# A nanobody against a CheY-like chemotaxis protein

The target was a CheY-like chemotaxis protein from Alphaproteobacteria.

Target sequence: MNALTQLAARSRVTVIDDDADGRDDLMDQLRDCDFEPSAVIGHFGQDIDRLLGEVTAQAPDFVICDHKLQPQNMASFHGLEVVRRLVEAKTAAMLLTMYQSTDRLELRAHRHVVPIIMGRDAFDPDYLGTYANVCFREIAEDPVDERRPHRTLIRVDWIDAATQNIDAVVTHWSPDHAVTLPRSCIQPSILPKLTPGSYLLGDVNIGAKSEDDLFFTNVNELVDPQSIHDLA

Starting nanobody, numbered sequentially rather than by an antibody scheme: QVQLQESGGGLVQPGGSLRLSCAASGSTSSIDFMGWYRQDPGKGRELVALIESDLQRFYAGSVKGRFTISRDNAKNTVYLEMSSLKPEDTAVYYCNALMASRGGPPEHFWGQGTQVTVSS

Backbone model:
């Protein structure tokens, strides 16, 4: 296995998916691409440590984890947390998701700790080495440009009264495209001070190619209105 | 497409001045915004100054009143005039260009960076 830039042929790939048919199909596709897949099977409840122990026992070179593990009773936690824990422990891992509307804010709130998330329809095992490279770069603390955070401006356009989530524009990402920023991404001490038209500073991966790949950290500074100047 | 080349960095004493330039080449007609970021060793990049159009500019609080961003559209060049430089301004300065109005996903282009060192 190429620990720095790519997976080698016959790399060990652990698959975590509660749906046996989807899991077996993915494993067959991985074998067709000359990888060595193994599965994690069982019922773990809330015991993420036991699941992670079974993953570690397989000594994987890469892990593919489905986000929803509840429907077939594999776990009460989401795959997002599994991937976060694996990457924290320096194991390359990716998340597969259906991008259901109820998941998008959860994923955005944690996108910074999950190097690669992919829709199941977009996943192509011929490109697994490319997906894994994103993880290897992140683990080496040299993230790909699309995942490199920069401290930049965030404009608040609207605040949802019920949830306190905000519609925001990252002006140096896409000046005409509002994205919903979950309130959990914003430092609590500045939430009560926000109004439509406020500017914030935060760390954002402005190289992201789509809204779903954006992440926000250290959103912790309300900009003094006098720092914004018109030329005319 | 777009390539950015910074110049004008160097070693300067506190209180001194420098002028950074960022020349854009390639498919430059669609560049919407240009700005300057800087990066200390071991830290992430932070926005220093942004010019969204000839109508609006932003300056980080730490540089307000000392730095001026300007753009020469005929030369496809953005400038950062830095005065009253402090040791805290020591960093690699990166130019960034955004192409957001092309009808596709936003594209960002970065220069290779120019070193500014402020020390006695």
């Amino acid at each position: 296995m190429n620990a720095l830039t790519q997976l080698a042929a016959r790399s060990r790939v652990t698959v975590i998916d509660d749906d046996a048919d989807g899991r077996d199909d993915l494993m067959d596709q991985l074998r067709d691409c000359d990888f060595e897949p193994s599965a994690v099977i069982g019922h773990f409840g809330q015991d993420i440590d036991r699941l992670l122990g079974e993953v570690t026992a397989q000594a994987p070179d890469f892990v593919i984890c489905d986000h929803k593990l509840q429907p077939q009773n594999m776990a009460s936690f989401h795959g997002l947390e599994v991937v976060r824990r694996l990457v924290e422990a320096k194991t390359a891992a990716m998340l597969l998701t259906m991008y259901q509307s109820t998941d998008r804010l959860e994923l955005r709130a944690h996108r910074h700790v999950v190097p690669i998330i992919m829709g199941r329809d977009a996943f192509d095992p011929d490109y697994l080495g490319t997906y894994a490279n994103v993880c290897f770069r992140e683990i080496a603390e040299d993230p790909v440009d699309e995942r490199r955070p920069h401290r930049t401006l965030i404009r608040v356009d609207w605040i949802d009264a019920a949830t306190q989530n905000i519609d925001a524009v990252v002006t140096h990402w896409s000046p005409d495209h509002a994205v919903t920023l979950p309130r959990s991404c914003i430092q609590p001490s500045i939430l009560p001070k926000l109004t439509p038209g406020s500017y914030l500073l935060g760390d954002v991966n402005i190289g992201a190619k789509s809204e779903d790949d954006l992440f926000f950290t250290n959103v912790n500074e309300l900009v003094d209105p006098q720092s914004i100047h018109d030329l005319a | 497409q777009v390539q950015l080349q910074e110049s004008g960095g160097g070693l300067v004493q506190p209180g001194g001045s420098l002028r950074l330039s960022c020349a854009a080449s390639g498919s430059t007609s669609s560049i919407d915004f240009m700005g300057w970021y800087r990066q200390d060793p071991g830290k992430g990049r932070e926005l220093v100054a942004l010019i969204e159009s000839d109508l609006q500019r932003f300056y980080a609080g730490s540089v307000k009143g000392r730095f001026t961003i300007s753009r020469d559209n005929a030369k496809n060049t953005v400038y950062l005039e830095m005065s009253s430089l402090k040791p805290e301004d020591t960093a690699v300065y990166y130019c960034n260009a955004l192409m957001a109005s092309r009808g596709g996903p936003p594209e960002h282009f970065w220069g290779q960076g120019t070193q500014v060192t402020v020390s006695s």

Every structure and outcome here was computed, and nothing was measured.

## CDR2 and the target's C-terminal stretch

We begin with L55V, in the binder's CDR2, which was predicted to be neutral. Leucine had only grazed target L231, while valine made a main-chain hydrogen bond with target I228. That bond brought no clear advantage, so the starting design remained the reference, our running best.

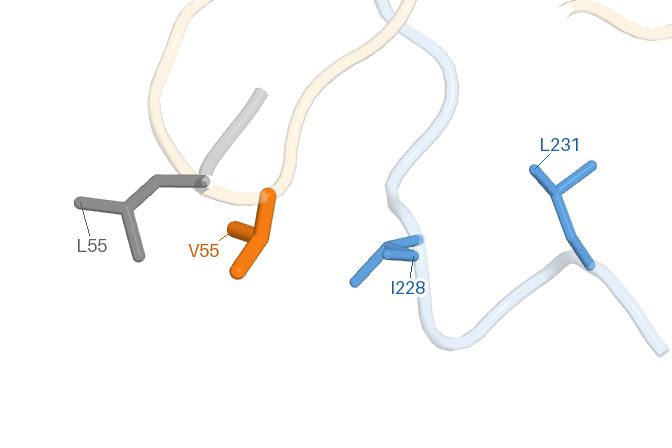
L55V near target I228 and L231, with the old side chain in gray, the new one in orange and target residues in blue. These views use one predicted model apiece and draw its polar contacts as dashes; the text counts only contacts that most of the models share.

Two residues along, R57K was predicted to be harmless but no help. Lysine kept the positive charge and the main-chain hydrogen bond with target H229. Arginine's packing against target L231 disappeared, while binder F33 picked up target T171. The reference stayed as it was.

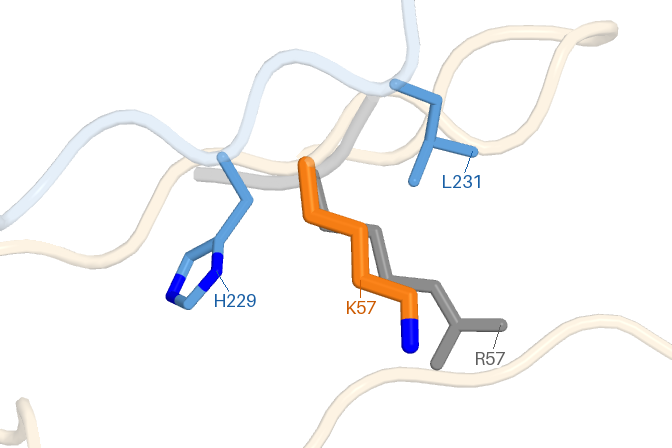
R57K beside target H229 and L231.

## CDR3 and the target's H172 loop

The next candidate, R102G/P105I, was predicted to bind better. Neither residue at 102 held a lasting contact. At 105, proline had merely brushed target K209, whereas isoleucine lay against target W173. Binder L98 and P106 both left that tryptophan, with P106 moving to target S174, and binder F33 gained target T171.

An aliphatic side chain on an indole ring was a plausible source of the gain, but the mutations came together, so we cannot credit either alone. Both were carried forward.

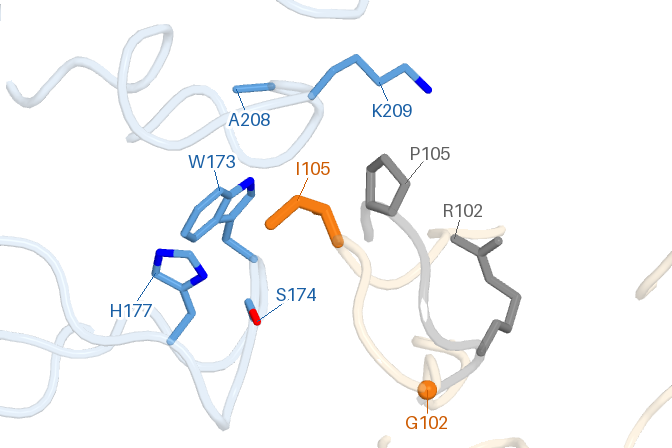
R102G/P105I with target W173, S174, H177, A208 and K209.

L98V was predicted to be severely harmful. Leucine had rested against target H172 and P175, and with valine the binder could not be placed reliably. Valine is also hydrophobic, but it is shorter and branches closer to the backbone, so shape probably mattered here. Leucine stayed.

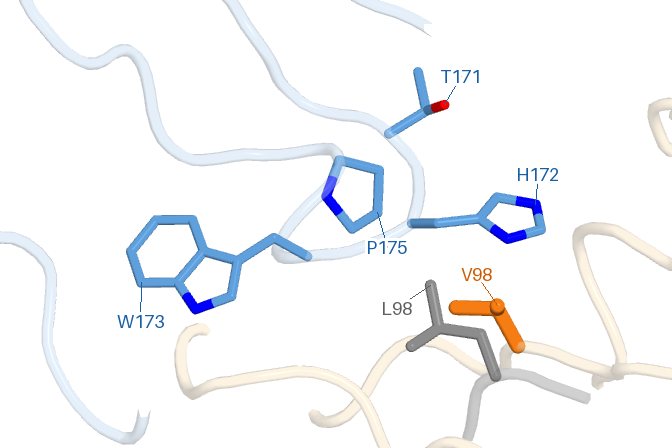
L98V with target T171, H172, W173 and P175.

## CDR2 and CDR3 across the interface

Y59L/H108N was predicted to improve binding. In CDR2, tyrosine had lacked a stable partner, while leucine made a main-chain hydrogen bond with target S227. In CDR3, histidine had hydrogen-bonded to the backbone of target H172 and I206 and packed against both. Asparagine's small amide kept the hydrogen bonds without the packing, suggesting that the ring was dispensable. Binder L47 also gained target L153. The two contributions could not be separated, and the pair entered the reference.

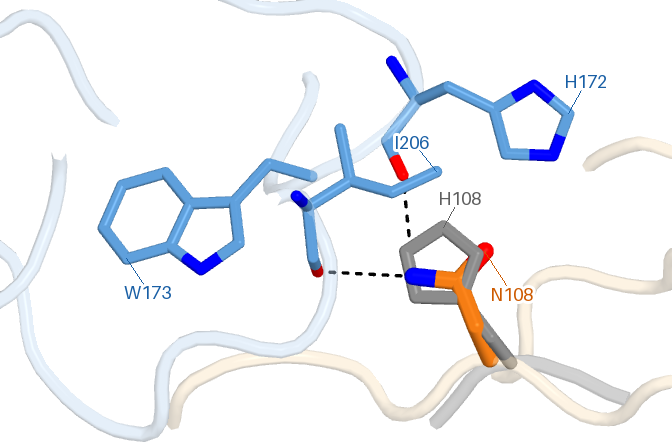
H108N with target H172, W173 and I206.

For F58L/I105Q, binding was predicted to be far worse. Phenylalanine had nestled against target L153, S227 and I228, and isoleucine against target W173 and H177. The candidate gave up an aromatic ring at one site and put a polar amide at the other. No trustworthy pose emerged to tell us which mattered more, and neither mutation was kept.

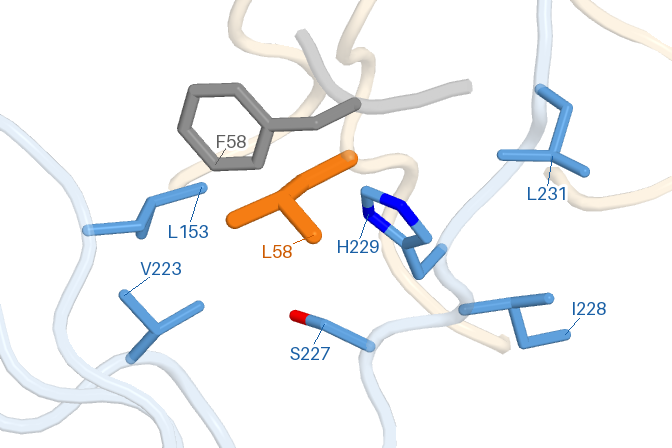
F58L among target L153, V223, S227, I228, H229 and L231.

S101V, in CDR3, was predicted to be deleterious and was dropped. Neither serine nor valine engaged the target consistently. Elsewhere, binder F33 actually gained packing on target H172, as did binder Q56 on target I228, so the contacts did not explain the loss.

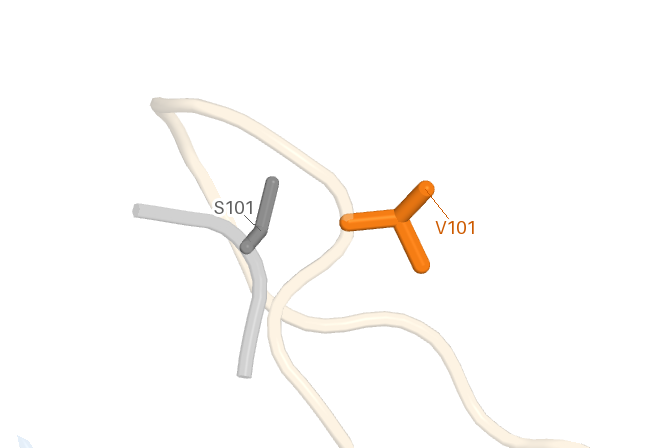
S101V, with no target residue near enough to draw.

F58N/L59Y was predicted to impair binding greatly. Asparagine replaced the ring that had covered target L153, S227 and I228, and tyrosine replaced the leucine whose backbone had bonded to target S227. The complex had no dependable pose. Since earlier designs had docked with Y59, suspicion fell on the small, polar residue at 58, though it was not tested alone. The reference was unchanged.

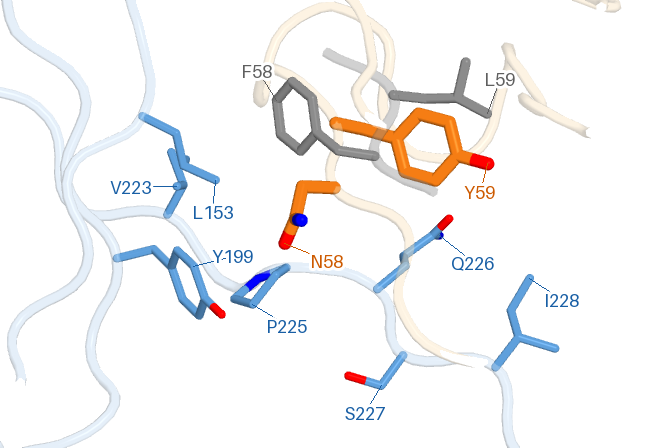
F58N/L59Y with target L153, Y199, V223 and P225 through I228.

I105P, which restored the original proline, was predicted to be highly beneficial. Isoleucine's packing against target W173 and H177 vanished, and proline made no persistent contact in its place. Instead, the binder's pose shifted.

In the framework, binder R45 gained a backbone hydrogen bond to target H150, and binder E46 settled against target R151. Binder F33 traded target P175 for H172, while binder Y37 lost its packing on target H150 and its hydrogen bond to target H172. Proline restricts the backbone, so it may have favored a CDR3 shape suited to this arrangement. Notice that the isoleucine had arrived in a helpful pair, yet in this background the design did much better without it. This candidate became the reference, retaining L59, G102 and N108.

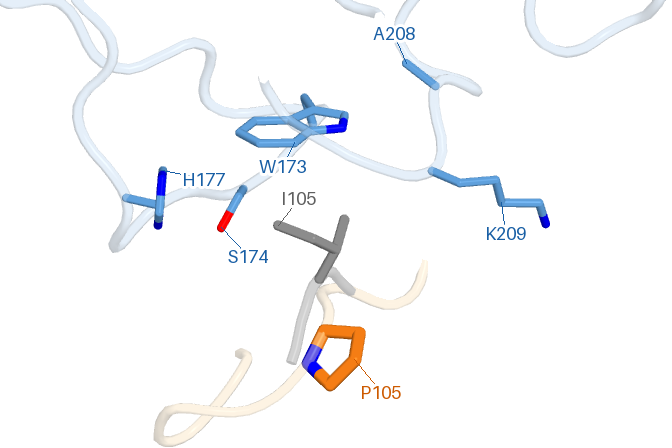
I105P with target W173, S174, H177, A208 and K209.

Next came F58Q/N108F, predicted to be strongly deleterious. In the shifted reference, phenylalanine 58 occupied a largely hydrophobic patch formed by target L153, Y199, V223 and P225, a likely poor match for glutamine. Asparagine 108 hydrogen-bonded to the backbone of target H172, something a phenylalanine side chain cannot do. Either mutation could have accounted for the lack of a credible pose, and both were discarded.

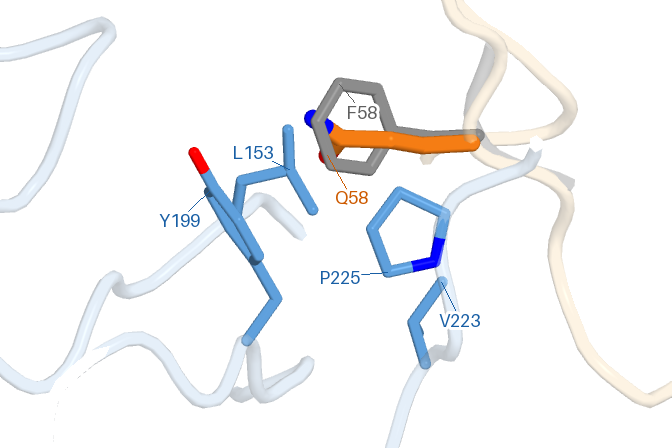
F58Q laid onto the earlier design's pose, with target L153, Y199, V223 and P225.

L98V, now made in the newer reference, was again predicted to bind far worse. This time we had a pose to inspect, although it had moved. Leucine had touched target H172, and valine touched both H172 and P175. Binder D32 and F33 also reached target P175, and binder Y37 recovered its hydrogen bond to target H172.

The losses lay farther away: binder E46, L47 and L55 let go of target R151, L201 and I228, respectively. Taken together, the two valine candidates suggested that leucine helped seat the whole binder, and it was retained.

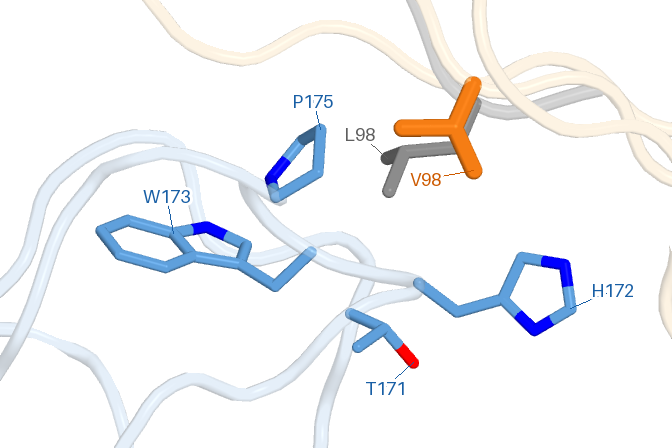
L98V with target T171, H172, W173 and P175, the old binder laid onto the new pose.

## Binder loop positions 55, 100 and 101

L55G/S101V was predicted to be very harmful. Leucine's main-chain hydrogen bond with target I228 was lost, as was serine's faint contact with target D176, and neither replacement found a regular partner. Binder Q56 lost its hydrogen bond to target Y199, and binder L98 left target H172. New packing by binder L50 and N108 on target H172, and by binder R57 on target Q226, did not compensate.

Glycine may have loosened CDR2, but S101V had already been unfavorable alone, so the blame could have been shared. Neither was adopted.

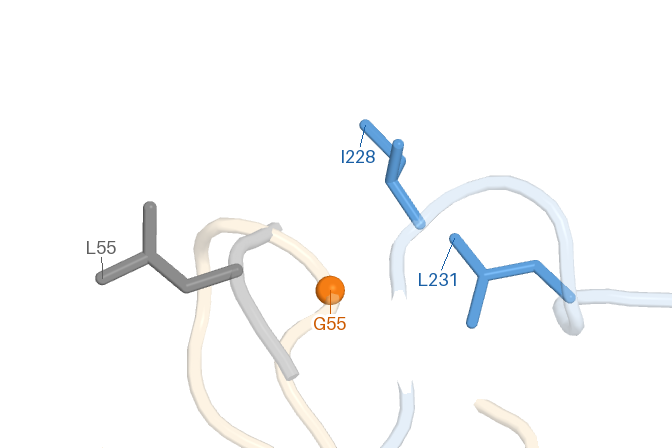
L55G beside target I228 and L231.

A100G removed a single methyl group from CDR3 and was predicted to impair binding sharply. Neither residue had a sustained target contact, so the interface offered no explanation. Added backbone freedom was one possible cause. Alanine remained in the reference.

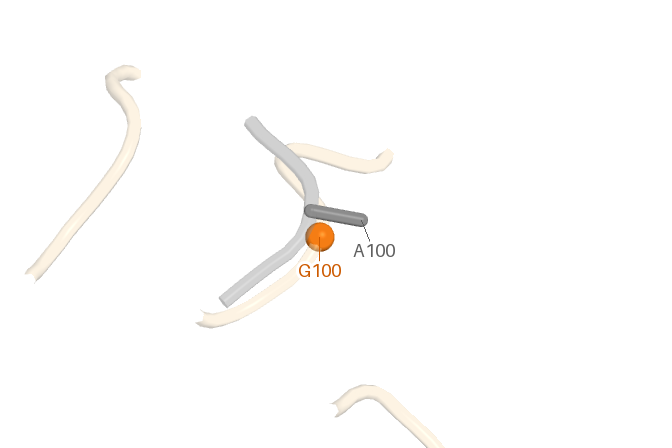
A100G, the old binder laid onto the new pose, with no target residue near enough to draw.

The combination L55G/A100G was predicted to bind much worse. Position 55 exchanged its main-chain bond with target I228 for a glancing contact with target D230, while position 100 still had no steady partner. Binder E46 lost target R151, and binder Q56 lost its hydrogen bond to target Y199. Because A100G was already very damaging alone, the share due to L55G was uncertain. The pair was rejected.

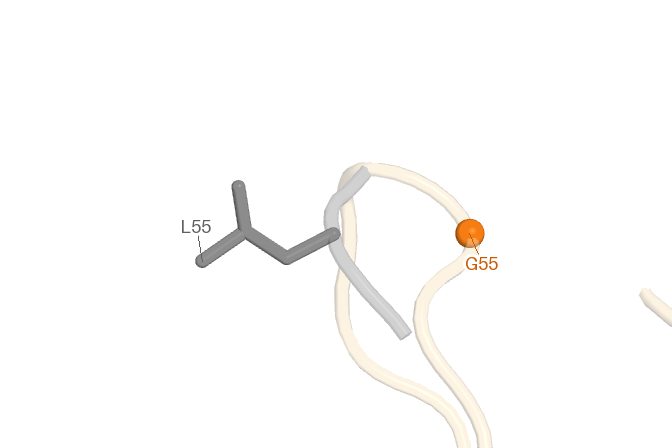
L55G, the old binder laid onto the new pose, with no target residue within drawing distance.

## The interface as a whole

The best design was the reference established by I105P. It differed from the start by Y59L/R102G/H108N and was predicted to bind far better, with a confidently modelled interface.

Its sequence: QVQLQESGGGLVQPGGSLRLSCAASGSTSSIDFMGWYRQDPGKGRELVALIESDLQRFLAGSVKGRFTISRDNAKNTVYLEMSSLKPEDTAVYYCNALMASGGGPPENFWGQGTQVTVSS

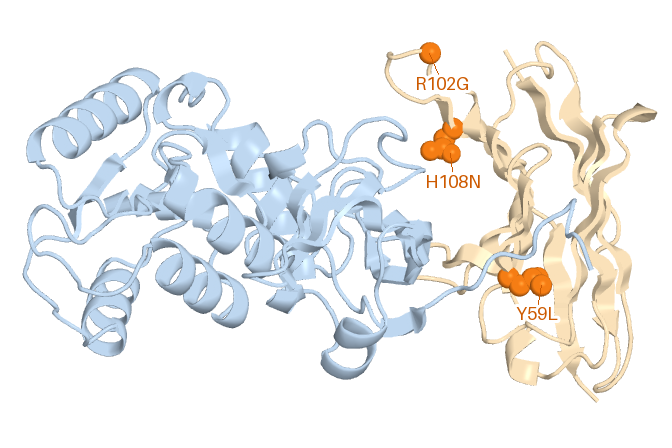
The whole final complex, with the target in pale blue, the binder in pale orange and side chains that differ from the start as orange spheres.

So what did this target want from a binder? The predictions favored main-chain pairing in two places: framework R45 and L47 with target R151, and CDR2 L55 and R57 with target I228 and Q226. Binder Y37, Q56 and G61 added hydrogen bonds to target T152, Y199 and E221, respectively.

Among side chains, they favored an aromatic F58 on the target's L153, Y199, V223 and P225 patch. Every candidate that replaced it fared far worse, although each carried a second mutation. Around target H172, they favored leucine at 98, packing alongside binder F33, with small hydrogen-bonding amides at 96 and 108. Binder P106 covered target W173 through P175.

The predictions also favored proline at 105, alanine at 100 and serine at 101, which had little or no target contact and may have acted through loop shape. They argued against valine at 98 or 101, glycine at 100, smaller or polar residues at 58 and, less certainly, glycine at 55.